# Designing a minibinder against thymidine kinase

Target, a thymidine kinase from the Terrabacteria group: MGHIETIYGCMFAGKTTELIRRVEGKNVLAFKPKLDNRYSTSHIVSHNGETLKAVLIDTAEEILDHVNGKAEYIAIDEVHFFDIMIGSVCRKLANQGYRIICAGLDLDFRGEPFPPMPYLVAISHSVTHLRAKCVCCGKPATRTQRLIDGQPAHVDDPVIMVGADDLYEPRCVDCHEVRGVRKKMF

Starting binder, 68 residues: QRRRLTEEEKEEVRRVIYEVQERAIERGGKPTEEEWEELGRALSEIRGRPVSLKKVKNLYWFVVGMAQ

The site covered three parts of the target: the M11–T16 loop with nearby E78, the loop and strands from N37 to T51, and the V162–Y168 stretch. All structures and shifts in binding described here were computed, not observed. Each mutant was made from the best design so far, called the parent sequence.

## The C-terminal tail and helix 1

Carrying Q68N, the binder was predicted to attach about as firmly as before, and the change was dropped. Q68 had hydrogen-bonded to target G14, K15, V45 and H47. The shorter asparagine could not be placed reliably, so the tie had no structural explanation.

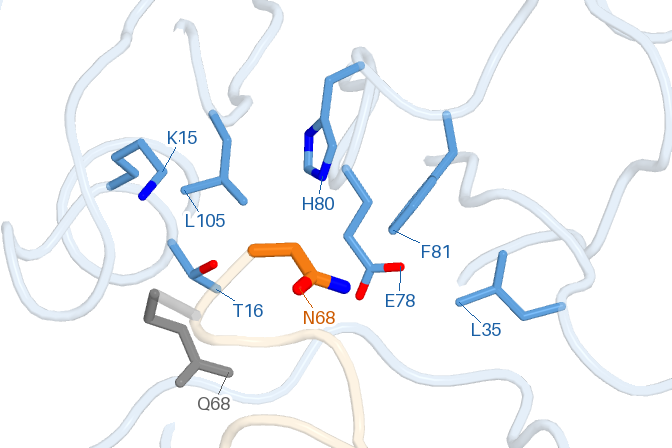
Q68N overlaid on the parent's pose near target K15, T16 and E78, with the old side chain gray, the new one orange and target residues blue. Here and below, any dashes link polar atoms that lie close in one sampled model; only those that persist from model to model count as bonds in the text.

Y18H appeared beneficial to predicted binding and was kept. In helix 1, Y18 had rested against target Y39 and T41. The smaller histidine stayed against Y39 and hydrogen-bonded to its backbone, which may have outweighed the hydrogen bonds lost at binder Q21 and A67.

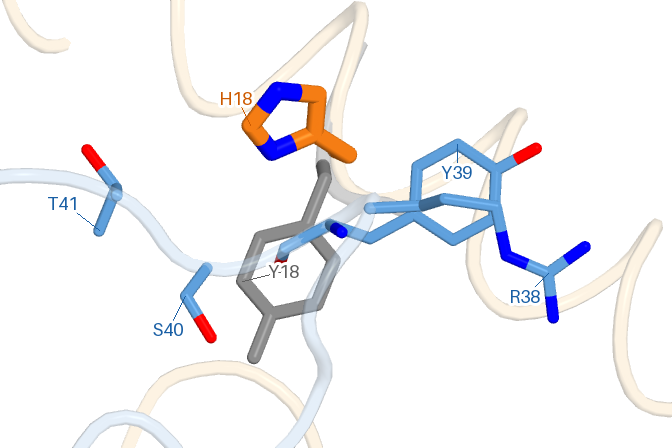
Y18H beside target Y39, S40 and T41.

With I25S and Q68L, predicted binding deteriorated sharply, and both were discarded. Binder I25 had covered target T41, H43 and V45, while Q68 by now only grazed E78. No reliable pose emerged. Losing isoleucine's nonpolar bulk was a plausible cause, though the changes were not separated.

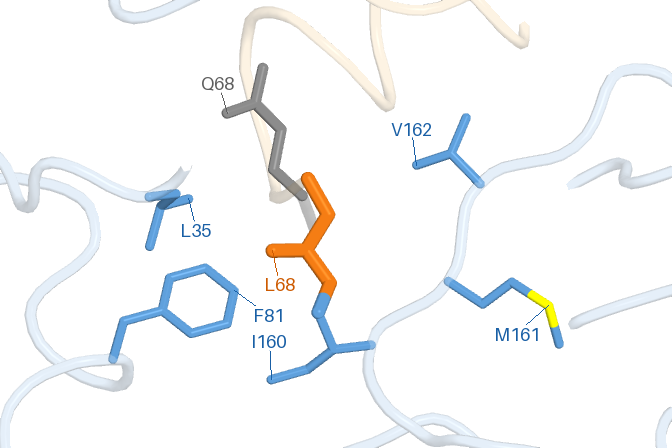
Q68L with target L35, F81 and M161.

Carrying R2F, E11Y, R14V and R47D, the binder was expected to attach far less firmly, so the parent sequence stayed. Binder E11 and R14 had formed salt bridges with target R38 and D36, which neither replacement could make. R2 and R47 had lain by target D149 and A164. Without a dependable pose, no single change could be blamed.

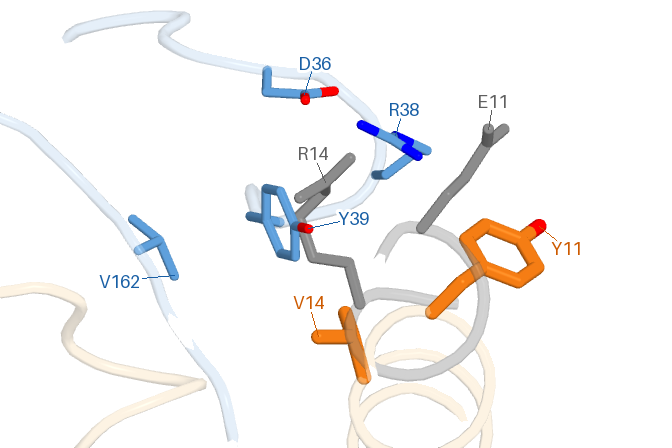
R14V and E11Y near target D36, R38 and Y39.

## The binder's loops and helix faces

K30L with A67G appeared beneficial in the model, and both were carried forward. Like the lysine, loop residue L30 lay against target N48 and G49, perhaps a better setting for an uncharged side chain. A67 had lacked a steady partner, and G67 only brushed target E78, H80 and L105. The contacts explained little of the gain.

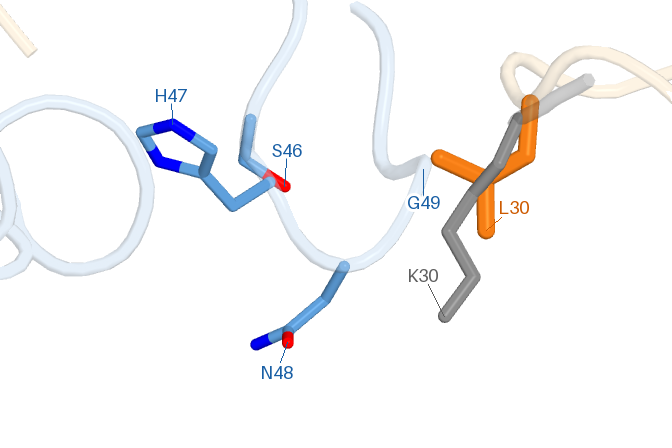
K30L beside target N48 and G49.

With R14I and E22Y, predicted binding held steady, and neither was kept. Binder position 14 gave up its salt bridge to target D36 but still met Y39 and added V162, suggesting that nonpolar contact could stand in for the charge pair. Y22 found no lasting partner where E22 had grazed target T41.

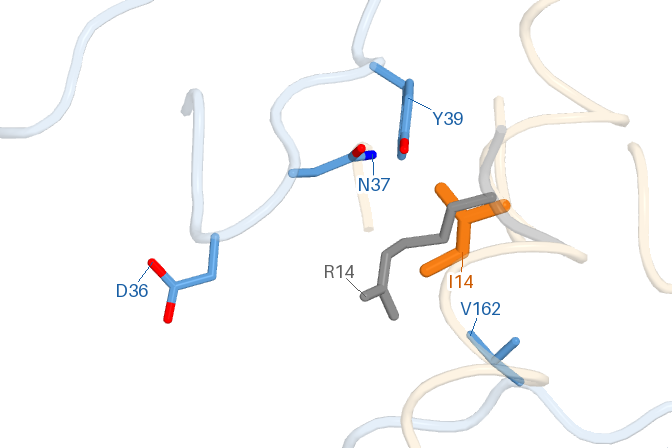
R14I among target D36, Y39 and V162.

Carrying L59F and G65K, the binder was predicted to attach with about equal firmness, leaving the parent sequence unchanged. In helix 3, F59 met target A164 just as leucine had. Where glycine had hardly reached E78, K65 formed salt bridges with target D77 and E78 and hydrogen bonds with T16 and V45. The cost of stripping water from these charges, or the lost bridge from binder R49 to target D149, may have cancelled the benefit.

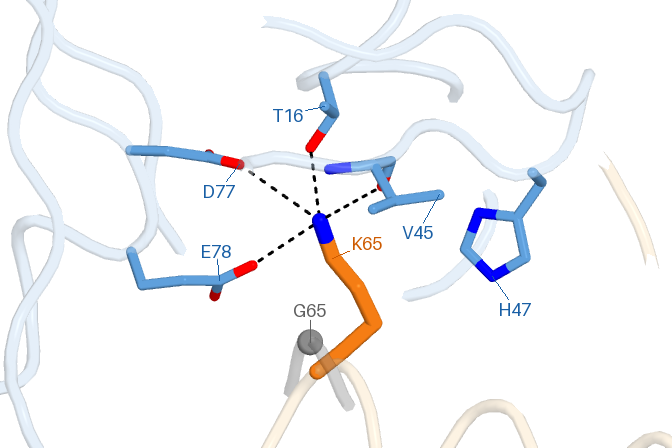
G65K with target T16, V45, D77 and E78.

Together, R14Y, K55L, F62V and M66S appeared beneficial to computed binding, and all were retained. Y14 exchanged the bridge to target D36 for broad contact with N37, Y39 and V162. L55 settled against target A164 and L167, nonpolar residues that lysine had only skimmed. V62 kept target Y168 but lost M11, and S66 traded packing on F81 for a hydrogen bond to E78. Binder Q68 also regained backbone bonds to target G14 and K15. The credit belonged to the set.

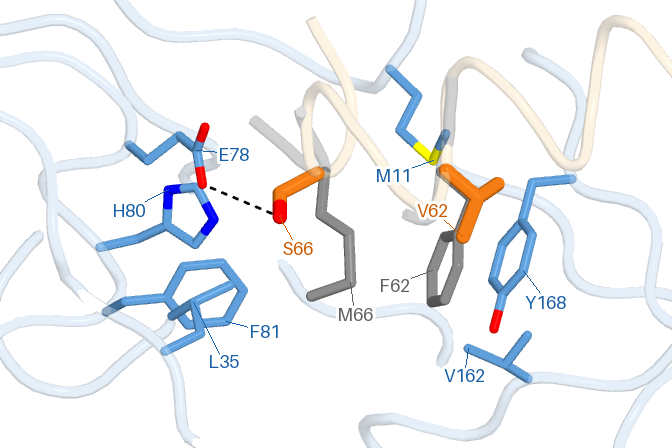
M66S and F62V near target M11, E78, F81 and Y168.

## The chain ends and the target's N37–T51 stretch

With Q1Y and I25M, predicted binding deteriorated, and the mutant was set aside. Binder residue 1 only grazed target D149 in either form. M25 kept target H43 and V45 but swapped T41 for T51, and binder Q68 lost its backbone bond to target K15. The branched, stiffer isoleucine may have fitted this surface better.

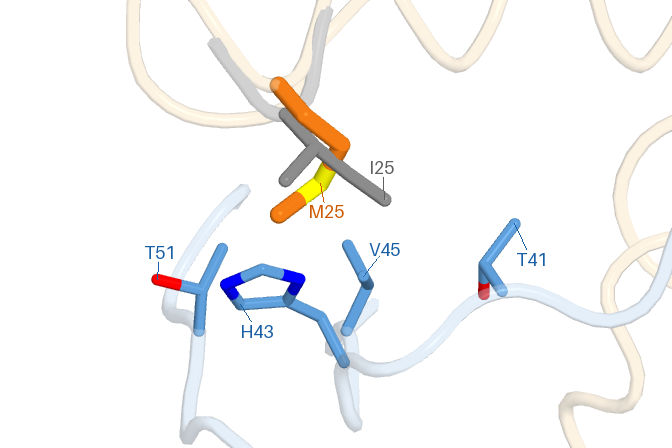
I25M against target T41, H43, V45 and T51.

Carrying R3L, R4Y, Y14E and R47E, the binder was expected to attach less firmly, and none was kept. Near the N-terminus, the previously little-engaged positions 3 and 4 gained packing on target I148 and a hydrogen bond to D157. However, E14 lost the tyrosine's contact with target V162, and E47 lost arginine's salt bridge to D165. Both put negative charge near target aspartates, a likely penalty.

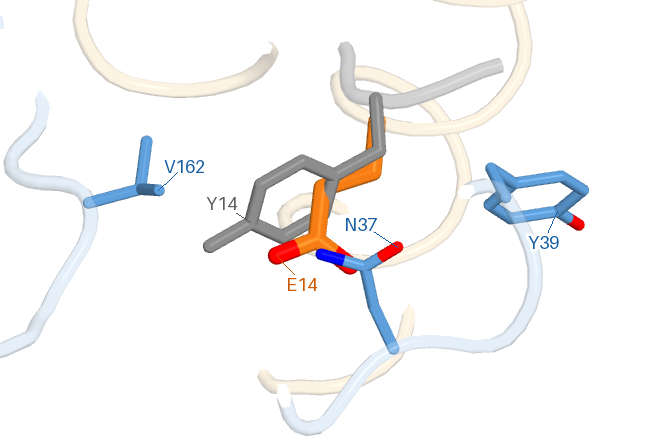
Y14E beside target N37, Y39 and V162.

G29H, L30H, W61S and G67V appeared severely detrimental to predicted binding and were rejected. Binder W61 had spread across target V45, S46 and H47, whereas serine held nothing steadily. V67 lost glycine's backbone bond to target K15, and H29 found no partner. H30 traded packing on target N48 and G49 for a hydrogen bond to the H47 backbone. Removing the large ring was a likely contributor, though never tested alone.

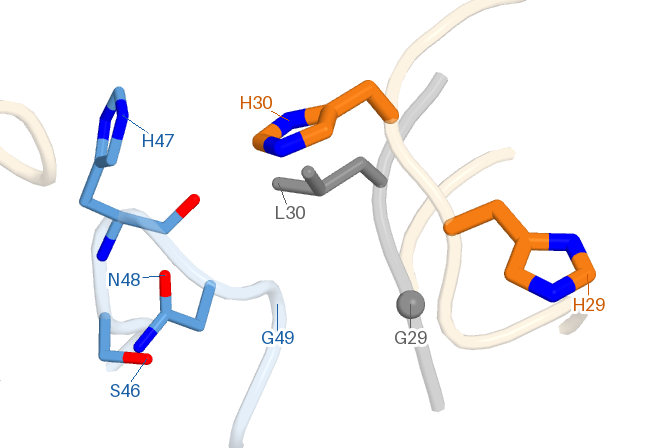
L30H and G29H near target H47, N48 and G49.

With L59A and Q68S, predicted binding improved, giving a new parent sequence. A59 sat against target G163 and A164, which leucine had only skimmed, so a small side chain may have allowed a closer approach. S68 lost glutamine's hydrogen bonds and touched the target's F12–T16 segment only lightly. Binder R4 gained salt bridges to target D165 and D166, while R47 lost its own to D165. These mixed shifts did not clearly explain the gain.

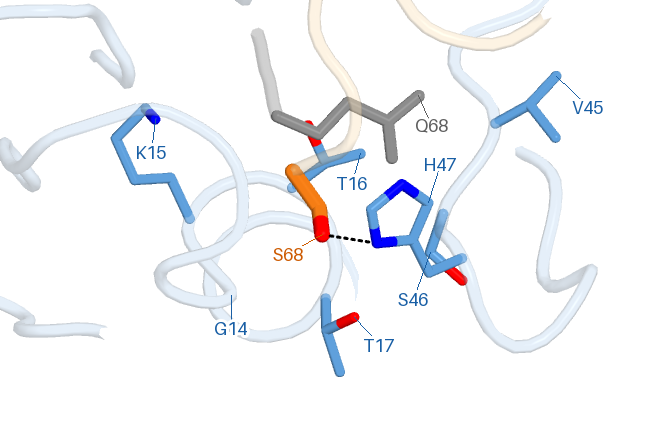
Q68S near target G14, K15, T16 and H47.

Carrying R2Y, the binder was predicted to attach about as firmly as the parent sequence, which stayed. Y2 kept arginine's contact with target D149 and added a backbone hydrogen bond to it, plus packing on I148. Extra contact at this probably flexible end seemed to count for little.

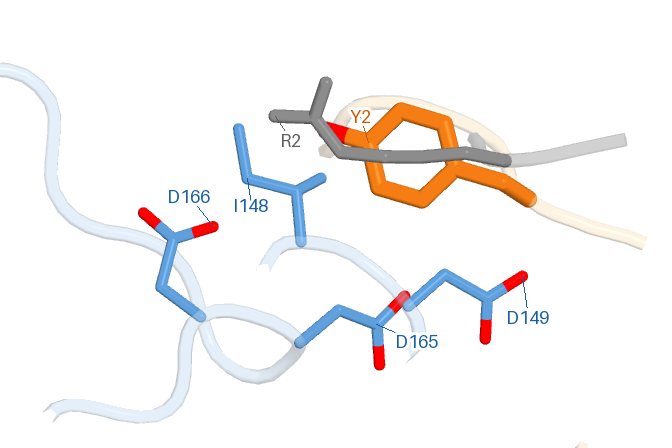
R2Y beside target I148 and D149.

R2E, E11D, I25H and A59P appeared strongly detrimental in the model and were dropped. The mutant had no trustworthy pose, leaving only chemical guesses. E2 brought an acid to target D149, D11 shortened the reach toward target R38, H25 made the contact with target V45 more polar, and proline could have distorted helix 3.

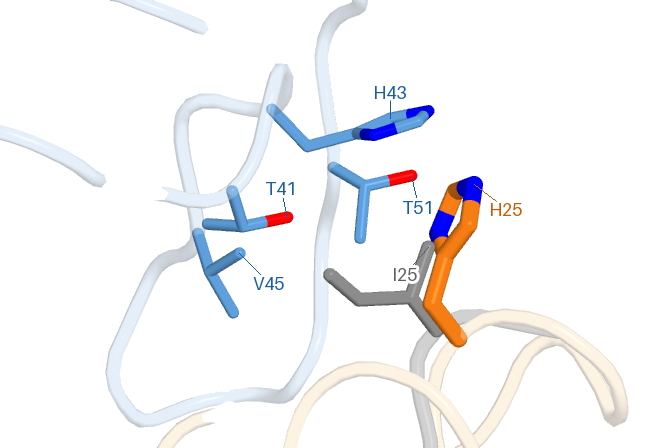
I25H overlaid on the parent's pose at target T41, H43, V45 and T51.

With Q21E, predicted binding improved, and the change was kept. Binder Q21 had simply leaned on target T41, while glutamate also hydrogen-bonded to it, plausibly because a carboxylate is a strong acceptor. Nearby, binder H18 moved its hydrogen bond from target Y39 to N37, and I25 reached T51.

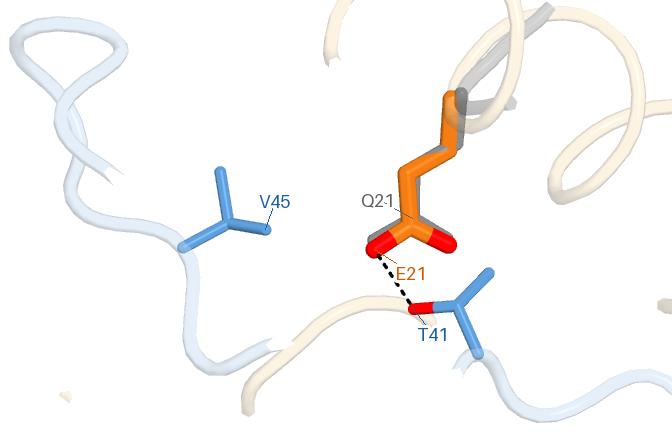
Q21E with target T41 and V45.

## The complete interface

The best design combined Y18H, K30L, A67G, R14Y, K55L, F62V, M66S, L59A, Q68S and Q21E. It had a confidently modelled interface and was predicted to bind far better than the start.

Final binder: QRRRLTEEEKEEVYRVIHEVEERAIERGGLPTEEEWEELGRALSEIRGRPVSLKLVKNAYWVVVGSGS

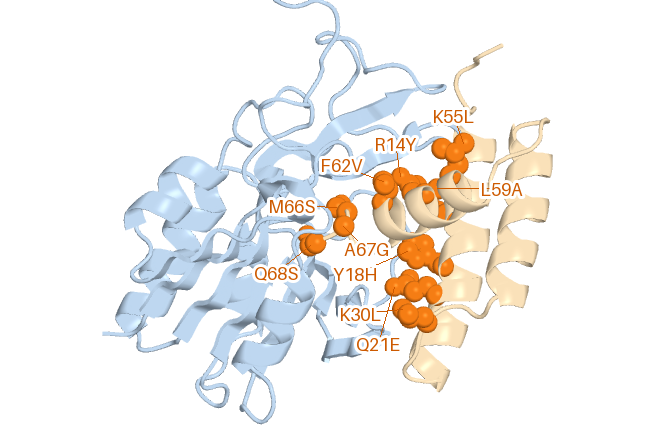
The final complex, with the target pale blue, the binder pale orange and side chains that differ from the start as orange spheres.

Along the target's N37–T51 stretch, the predictions favored a mixed binder face. H18 and E21, each supported by a single change, supplied hydrogen bonds to N37 and T41. Acidic E11 paired with R38, aromatic Y14 covered Y39 and V162, nonpolar I25 and bulky W61 flanked V45, and L30 lay against N48 and G49.

At target A164–Y168, the preferred binder had nonpolar L55 and V62, a small residue at 59, and N58 bonded to the Y168 backbone. Basic R47 and R49 met the target's D165 and D149. The favored tail was small, with S66, G67 and S68 bonding to target E78 and the backbone of F12 and K15.

The predictions disfavored mutants that replaced binder I25 or E11, shrank W61, made positions 14 or 47 acidic, or put proline in helix 3, although each of these came with other changes. Added contacts at positions 2 and 65 brought no predicted gain.